The nanobody covered a mostly helical surface of a plasmid stabilization system protein from Hyphomicrobiales, where exposed aliphatic and aromatic side chains lay among glutamates and other polar residues. All structures and outcomes described here were predicted computationally, and none was tested by experiment.

Target sequence: MQQLPVYYLREALSDIENIFAYVLKQSQSAVVAIRFVERIYNRCEKIGNAPSGGVKRDDLAQGIRLVPFEKTAVILYRIENQTVQITNIFAGGRDYAAILRHKENDDPV

Starting nanobody sequence: QVQLQESGGGLVQAGGSLRLSCAVSGITGRQKFMYWYRQAPGKQRELVAIIFKGGFKVYADSAKGRFTISRDNTKNTVYLQMDNLKPEDTAVYYCNANVPYEDYWGQGTQVTVSS

In silico complex, binder last:
């Protein structure tokens, strides 16, 4: 059973902070927002216990895998240099494939 | 072994200041966020301030404008600077370090603000 350390890219950290801010605003509760972000971090770290368990999505970007989180979010990661690197966390039930395609295009800002 | 050591509590006059420290050992760099909460006798525990690994900070309404959370990564220490203290700030202050799957708590430090 392969266990790998988990690291977070800057975009993933920013995604988590933005999710915290959103949940805090919507719930008006710091406790609710803290607990939600705790669960996100816990899920991210669990990837390191079984790094090959995520769905391969090379169609989105080379080497990308994903796991779902609580039906409302997806966690994207890749395995590099014998580590799990969390690249993004997309929330809100949005089509993450569309979001990633927009990031690759010369689309309007 | 993971340990959190709070310090800096004590008795202070209203309007005064205290700086709480939370020194963390055994989890260098693994904590995702850290926060202070407090509990006064007969009251529910309440969040005071939180700081995320990336530096993002949030404060409870009761702390905004008076308290500042900060972190020194080289010392693995989180601080709570408390200014313009009021008697209602009297409580035991606890530090928490969130590491995946586990929460680590300090033993608490008493802050008493006299009028």
């Amino acid at each position: 059973m392969q266990q790998l350390p988990v690291y977070y890219l800057r975009e993933a950290l920013s995604d988590i902070e933005n999710i915290f801010a959103y949940v805090l605003k919507q719930s008006q509760s710091a406790v609710v927002a803290i607990r939600f972000v705790e669960r996100i971090y816990n899920r991210c770290e669990k990837i390191g216990n079984a790094p090959s368990g995520g769905v391969k999505r090379d169609d989105l970007a080379q080497g990308i895998r994903l796991v779902p989180f609580e039906k409302t979010a997806v966690i994207l990661y890749r395995i590099e240099n014998q580590t799990v690197q969390i690249t993004n966390i997309f929330a809100g039930g949005r089509d993450y494939a569309a979001i990633l395609r927009h990031k690759e295009n010369d689309d309007p800002v | 072994q993971v340990q959190l050591q709070e310090s800096g509590g004590g008795l202070v006059q209203a309007g005064g200041s205290l700086r709480l420290s939370c020194a963390v050992s055994g989890i260098t760099g693994r904590q995702k966020f850290m926060y202070w909460y407090r509990q006064a006798p007969g009251k529910q525990r309440e969040l005071v301030a939180i700081i995320f690994k990336g530096g993002f900070k949030v404060y409870a309404d009761s702390a905004k404008g008076r308290f500042t959370i900060s972190r020194d990564n080289t010392k693995n220490t989180v601080y709570l600077q408390m200014d313009n203290l009021k008697p209602e700030d009297t409580a035991v202050y606890y530090c928490n370090a969130n590491v995946p799957y586990e929460d680590y708590w300090g033993q608490g430090t008493q802050v008493t603000v006299s009028s």

Residues are numbered sequentially along each chain, without an antibody numbering scheme. All substitutions were in the binder, and each design was built from and compared with the best so far, called the working design.

Design 1 introduced G54L/N98Y into the starting sequence. G54 in CDR2 only grazed target E17, and N98 in CDR3 formed a hydrogen bond with target E38. The pair was predicted to be beneficial and was carried forward. L54 lay against target R10, L13, S14 and E17, with a backbone hydrogen bond to E17. Y98 rested on target E38 and Y41 and hydrogen-bonded to the E38 backbone and to N42. Both larger side chains probably covered more of the helical surface, but their contributions were not separated.

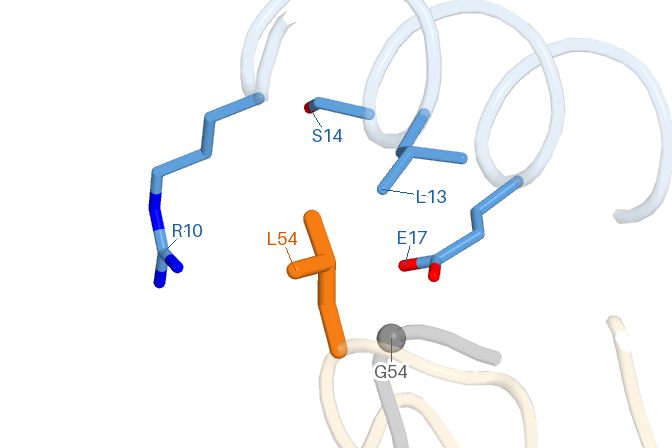
G54L beside target R10, L13, S14 and E17, with the old residue in gray, the new one in orange and target residues in blue. Each close-up shows one of several predicted models, with close polar atoms joined by dashes; the text goes by what most predictions agree on, which may be fewer bonds.

Design 2 made the CDR1 substitution Y35R, replacing a tyrosine that leaned on target I34. Predicted binding was stronger, and this became the working design. Binder R35 formed a salt bridge with target E38. Pairing with that carboxylate apparently outweighed the loss of contacts between binder L47 and target A30 and between binder Y101 and target E45.

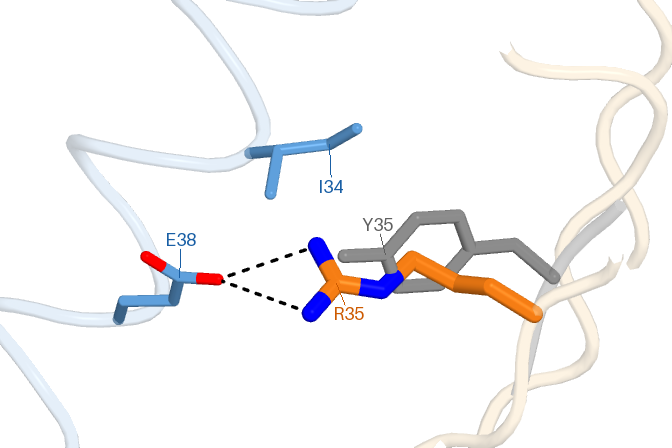
Y35R with target I34 and E38.

Design 3 combined F52Y/G55N in CDR2, where F52 sat against target E17 and F20 and G55 made only marginal contact with E17. The result was a large predicted loss, and neither substitution was kept. The binder could not be placed reliably on the target, so no new contacts could be assigned. A hydroxyl in a partly nonpolar site or the loss of glycine's backbone freedom could each have been responsible.

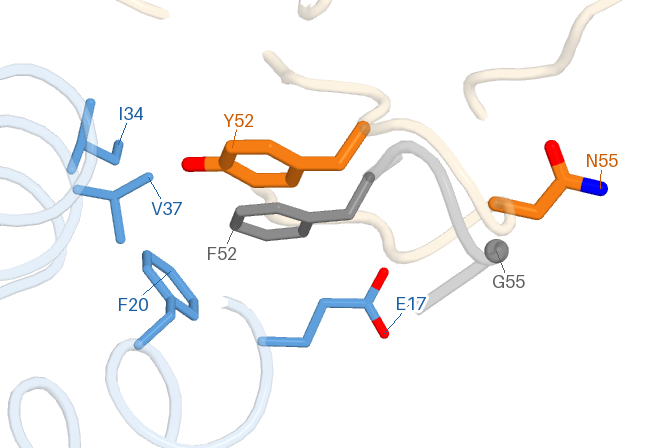
F52Y/G55N with target E17, F20, I34 and V37.

In design 4, K32Y replaced a CDR1 lysine that touched target Y8 and Y41 and formed a salt bridge with target E45. It scored above the working design and took its place. Y32 retained contact with both target tyrosines, while binder R30 took over the salt bridge to E45 and binder F33 gained contact with target V37 and Y41. Binder Y101 lost a hydrogen bond to the target N42 backbone. An aromatic ring probably suited the neighboring tyrosines better than a flexible lysine did.

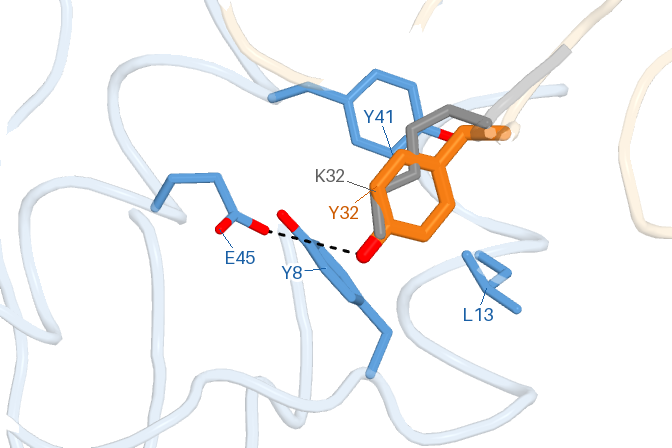
K32Y with target Y8, L13, Y41 and E45.

Design 5 carried F52M, altering the ring that lay on target E17 and F20. The substitution was predicted to be neutral and was not adopted. M52 touched the same residues, and binder K53 and F56 gained backbone hydrogen bonds to target E17. Being nonpolar and flexible, methionine may have adapted to the space left by the ring.

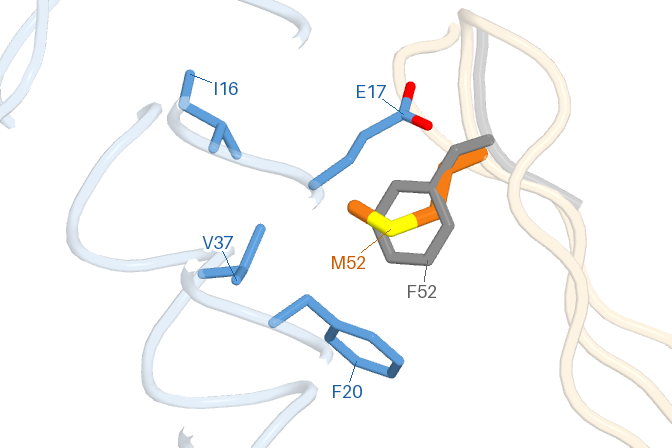
F52M with target I16, E17, F20 and V37.

Design 6 paired R35Y/Y101F. Binder R35 touched target I34 and bridged to E38, although it also lay near the like charge of the target's own R35. In CDR3, Y101 rested on target N42, E45 and K46. The combination was predicted to be deleterious and was discarded. F101 kept the contacts of the tyrosine, whereas Y35 touched only I34. Loss of the salt bridge was the likelier cause, since this substitution reversed that of design 2.

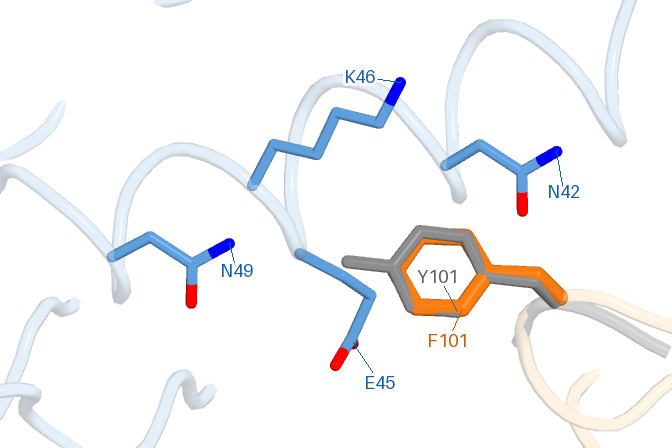
Y101F with target N42, E45, K46 and N49.

Design 7 introduced R35E/V58G, changing the arginine paired with target E38 and a CDR2 valine that lay against target F20 and L24. Predicted binding was much weaker, and the working design was unchanged. E35 scarcely reached target I34, and G58 made no persistent contact. Placing a carboxylate near E38 and removing nonpolar cover from F20 and L24 were both plausible penalties, which this design could not distinguish.

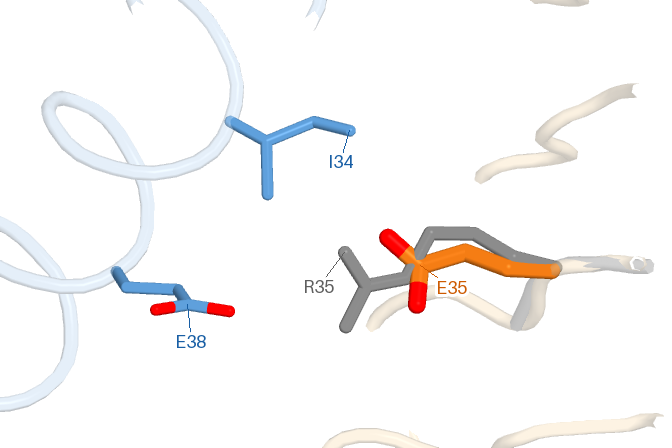
R35E with target I34 and E38.

In design 8, F33Y added a hydroxyl to the CDR1 ring that contacted target I34, V37, E38 and Y41. This was predicted to be strongly damaging and was rejected. Y33 hydrogen-bonded to E38 and still touched Y41, but no longer lay on I34 or V37. The hydroxyl may have drawn the ring away from the aliphatic patch, at a cost the hydrogen bond did not repay.

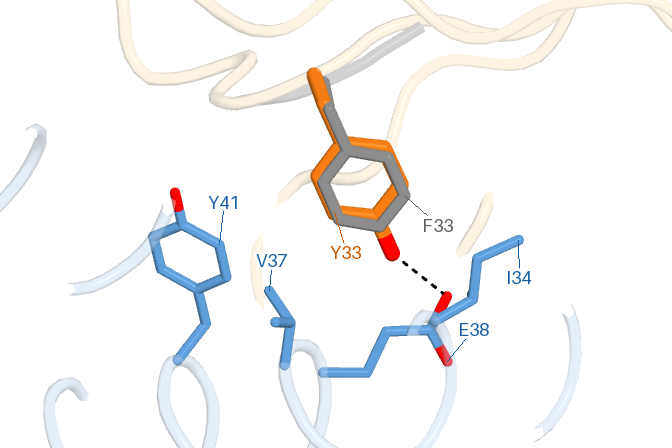
F33Y with target I34, V37, E38 and Y41.

Design 9 made the substitution K53P at a CDR2 lysine that touched target L13. It gave a predicted gain and became the working design. P53 also touched L13, and the other changes lay outside CDR2. Binder Q31 gained contact with target Y7 and Y8, and F33 formed a backbone hydrogen bond with target Y41. Binder R30 lost its salt bridge to target E45, F33 its contact with target E38, and Y98 its hydrogen bond to the E38 backbone. Proline may have stiffened the loop in a favorable shape, although the contacts alone did not explain the gain.

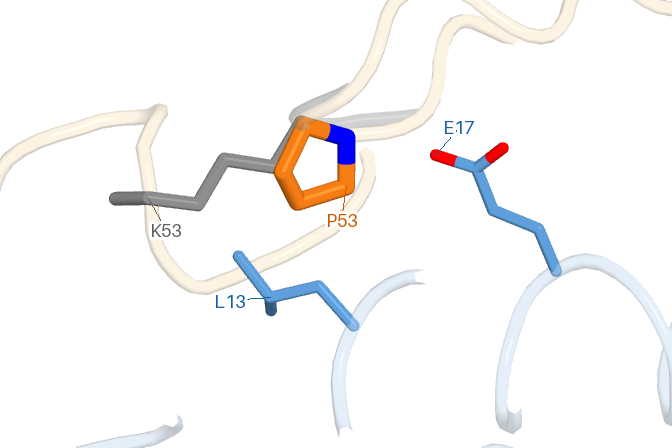
K53P with target L13 and E17.

Design 10 carried F52L, at a point when F52 lay against target I16 as well as E17 and F20. It scored far below the working design and was set aside. L52 retained E17 and F20 but missed I16. CDR1 contacts also shifted: binder Q31 exchanged target Y7 for L13, Y32 lost target Y41 and F33 lost target I34. Because methionine had been tolerated earlier, a ring was apparently not always required. The shorter, branched leucine may have fitted poorly and altered how the binder sat.

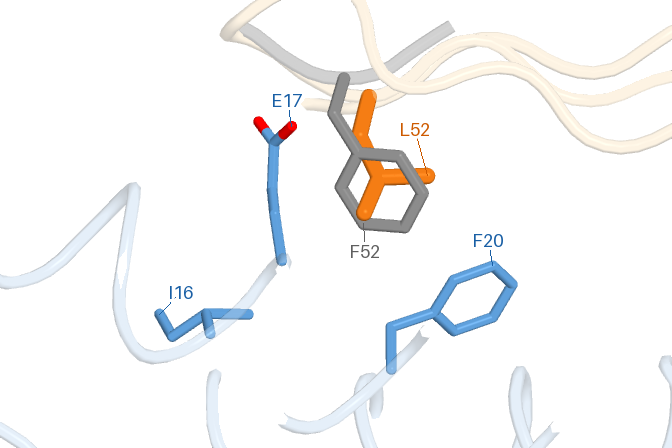
F52L with target I16, E17 and F20.

In design 11, F33W enlarged the ring that rested on target I34, V37 and Y41 and whose backbone hydrogen-bonded to Y41. The substitution was predicted to be highly deleterious and was not retained. W33 kept I34 and V37 and reached target F20, but lost Y41. Binder Y32, R35 and F52 lost contact with target Y41, I34 and I16, respectively. The indole was probably too bulky to fit without displacing its neighbors.

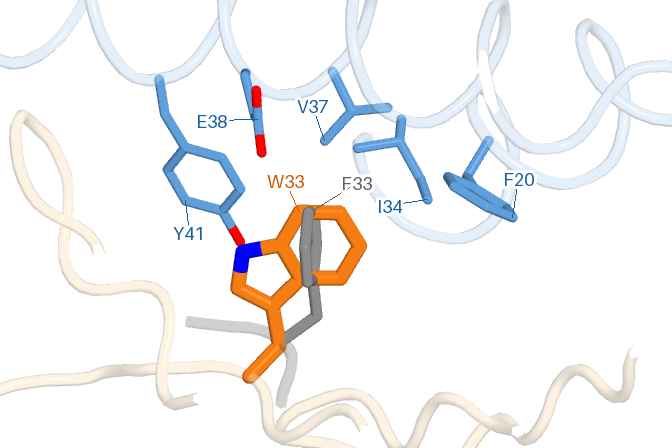
F33W with target F20, I34, V37, E38 and Y41.

Design 12 introduced V58P at the valine touching target F20 and L24. Predicted binding was essentially unchanged, and valine was kept. P58 contacted F20 but not L24, while binder L47 gained contact with target I34. A compact nonpolar side chain that still covered F20 appeared sufficient here.

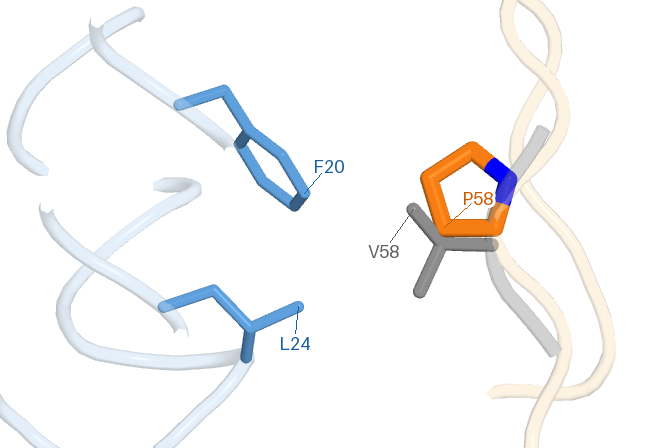
V58P with target F20 and L24.

Design 13, Y101G, removed the side chain that then lay on target N42 and E45. The outcome was a predicted loss, and the substitution was dropped. G101 made only a backbone hydrogen bond to N42. Hydrogen bonds were rearranged nearby, and binder Y98 no longer lay against target N42, nor F52 against target I16. The ring had probably supplied useful surface contact, and glycine may also have loosened CDR3.

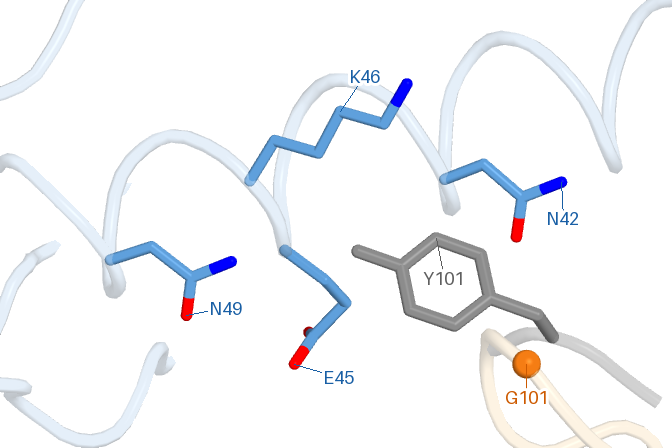
Y101G with target N42, E45, K46 and N49.

Design 14 made the substitution Y101F alone, at the same tyrosine over target N42 and E45. It was predicted to be tolerated, with no clear advantage, and was not carried forward. F101 kept both contacts and also reached target K46. The hydroxyl therefore seemed dispensable, which supported R35Y as the source of the loss in design 6.

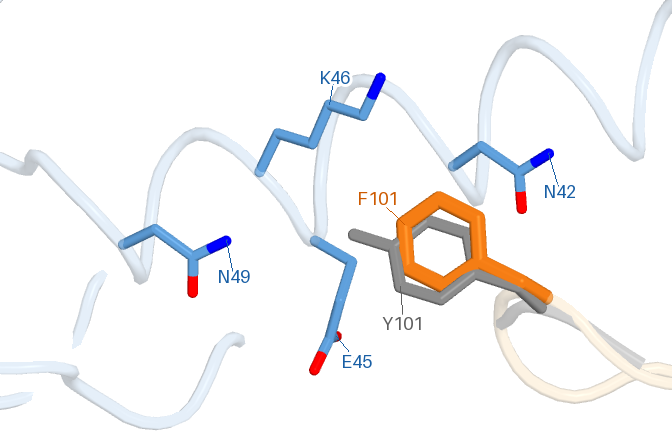
Y101F with target N42, E45, K46 and N49.

In design 15, D103W replaced a CDR3 aspartate that lay close to the like charge of target E38. It scored about level with the working design, which was retained. W103 rested against E38, and binder I27 gained contact with target Y7. The repulsion may have been minor, or its removal may have been offset by the cost of accommodating tryptophan.

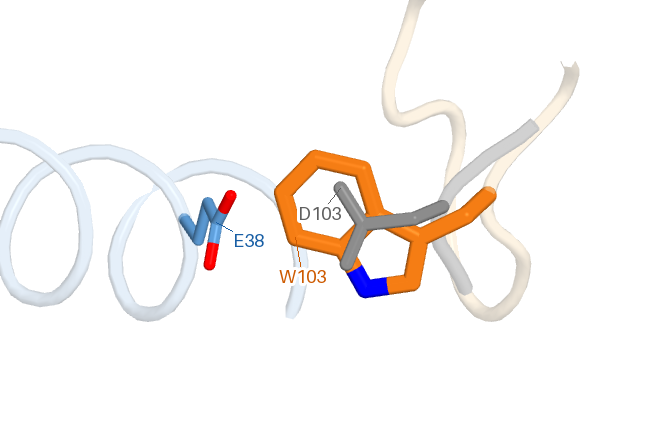
D103W with target E38.

Design 16 combined F52M/Y101D, replacing the rings that touched target I16, E17 and F20 and target N42 and E45, respectively. Predicted binding was far weaker, and the pair was rejected. M52 missed I16, and D101 made only a backbone hydrogen bond to N42. Aspartate removed a ring and put negative charge near target E45, making it a plausible cause. However, CDR1 lost the same contacts as in design 10, so methionine may also have been less suitable than it was before K53P.

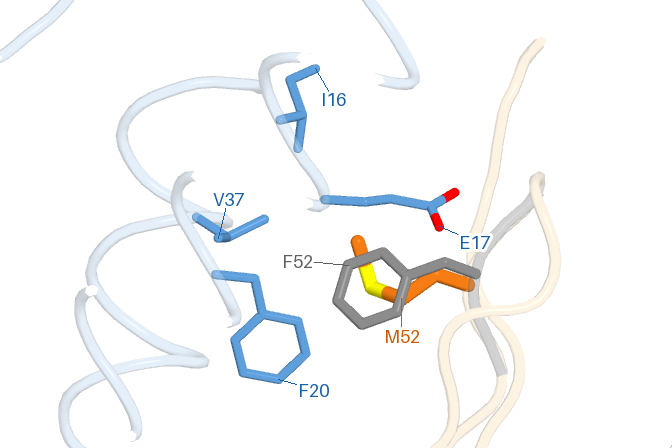
F52M with target I16, E17, F20 and V37.

The best design overall was design 9, carrying K32Y/Y35R/K53P/G54L/N98Y. It scored far above the starting nanobody, and its interface was predicted with confidence.

Final nanobody sequence: QVQLQESGGGLVQAGGSLRLSCAVSGITGRQYFMRWYRQAPGKQRELVAIIFPLGFKVYADSAKGRFTISRDNTKNTVYLQMDNLKPEDTAVYYCNAYVPYEDYWGQGTQVTVSS

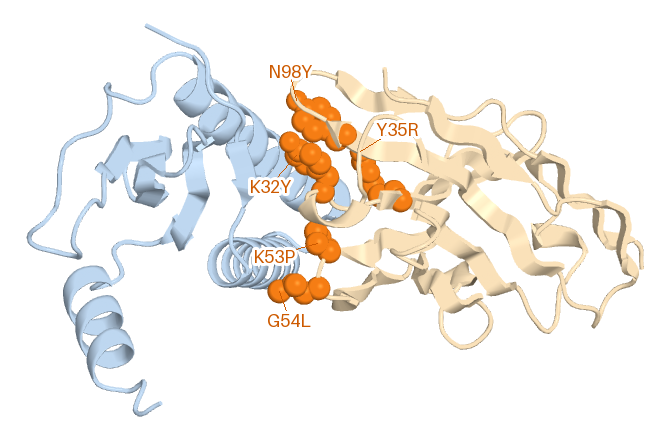
The final complex, with the target in pale blue, the binder in pale orange and side chains that differ from the start as orange spheres.

Overall, the predictions favored close nonpolar coverage of the target helices, together with a positive charge at binder position 35 to pair with target E38. In CDR1, they favored phenylalanine at 33 against target I34, V37 and Y41, and tyrosine at 32 against target Y8 and Y41. In CDR2, they favored phenylalanine at 52 over target I16, E17 and F20, proline at 53 beside target L13, and valine or proline at 58 against target F20. Leucine at 54, along target R10 to E17, and tyrosine at 98, along target E38 to N42, were favored as a pair. Position 101 accepted either tyrosine or phenylalanine over target N42 and E45, and replacing the aspartate at 103 with tryptophan made little difference.

The predictions argued most clearly against a hydroxyl or a larger ring at 33, leucine at 52 and glycine at 101, and they preferred arginine to tyrosine at 35. Acidic residues at 35 or 101, glycine at 58 and F52Y/G55N were also disfavored, although these were examined only in combinations.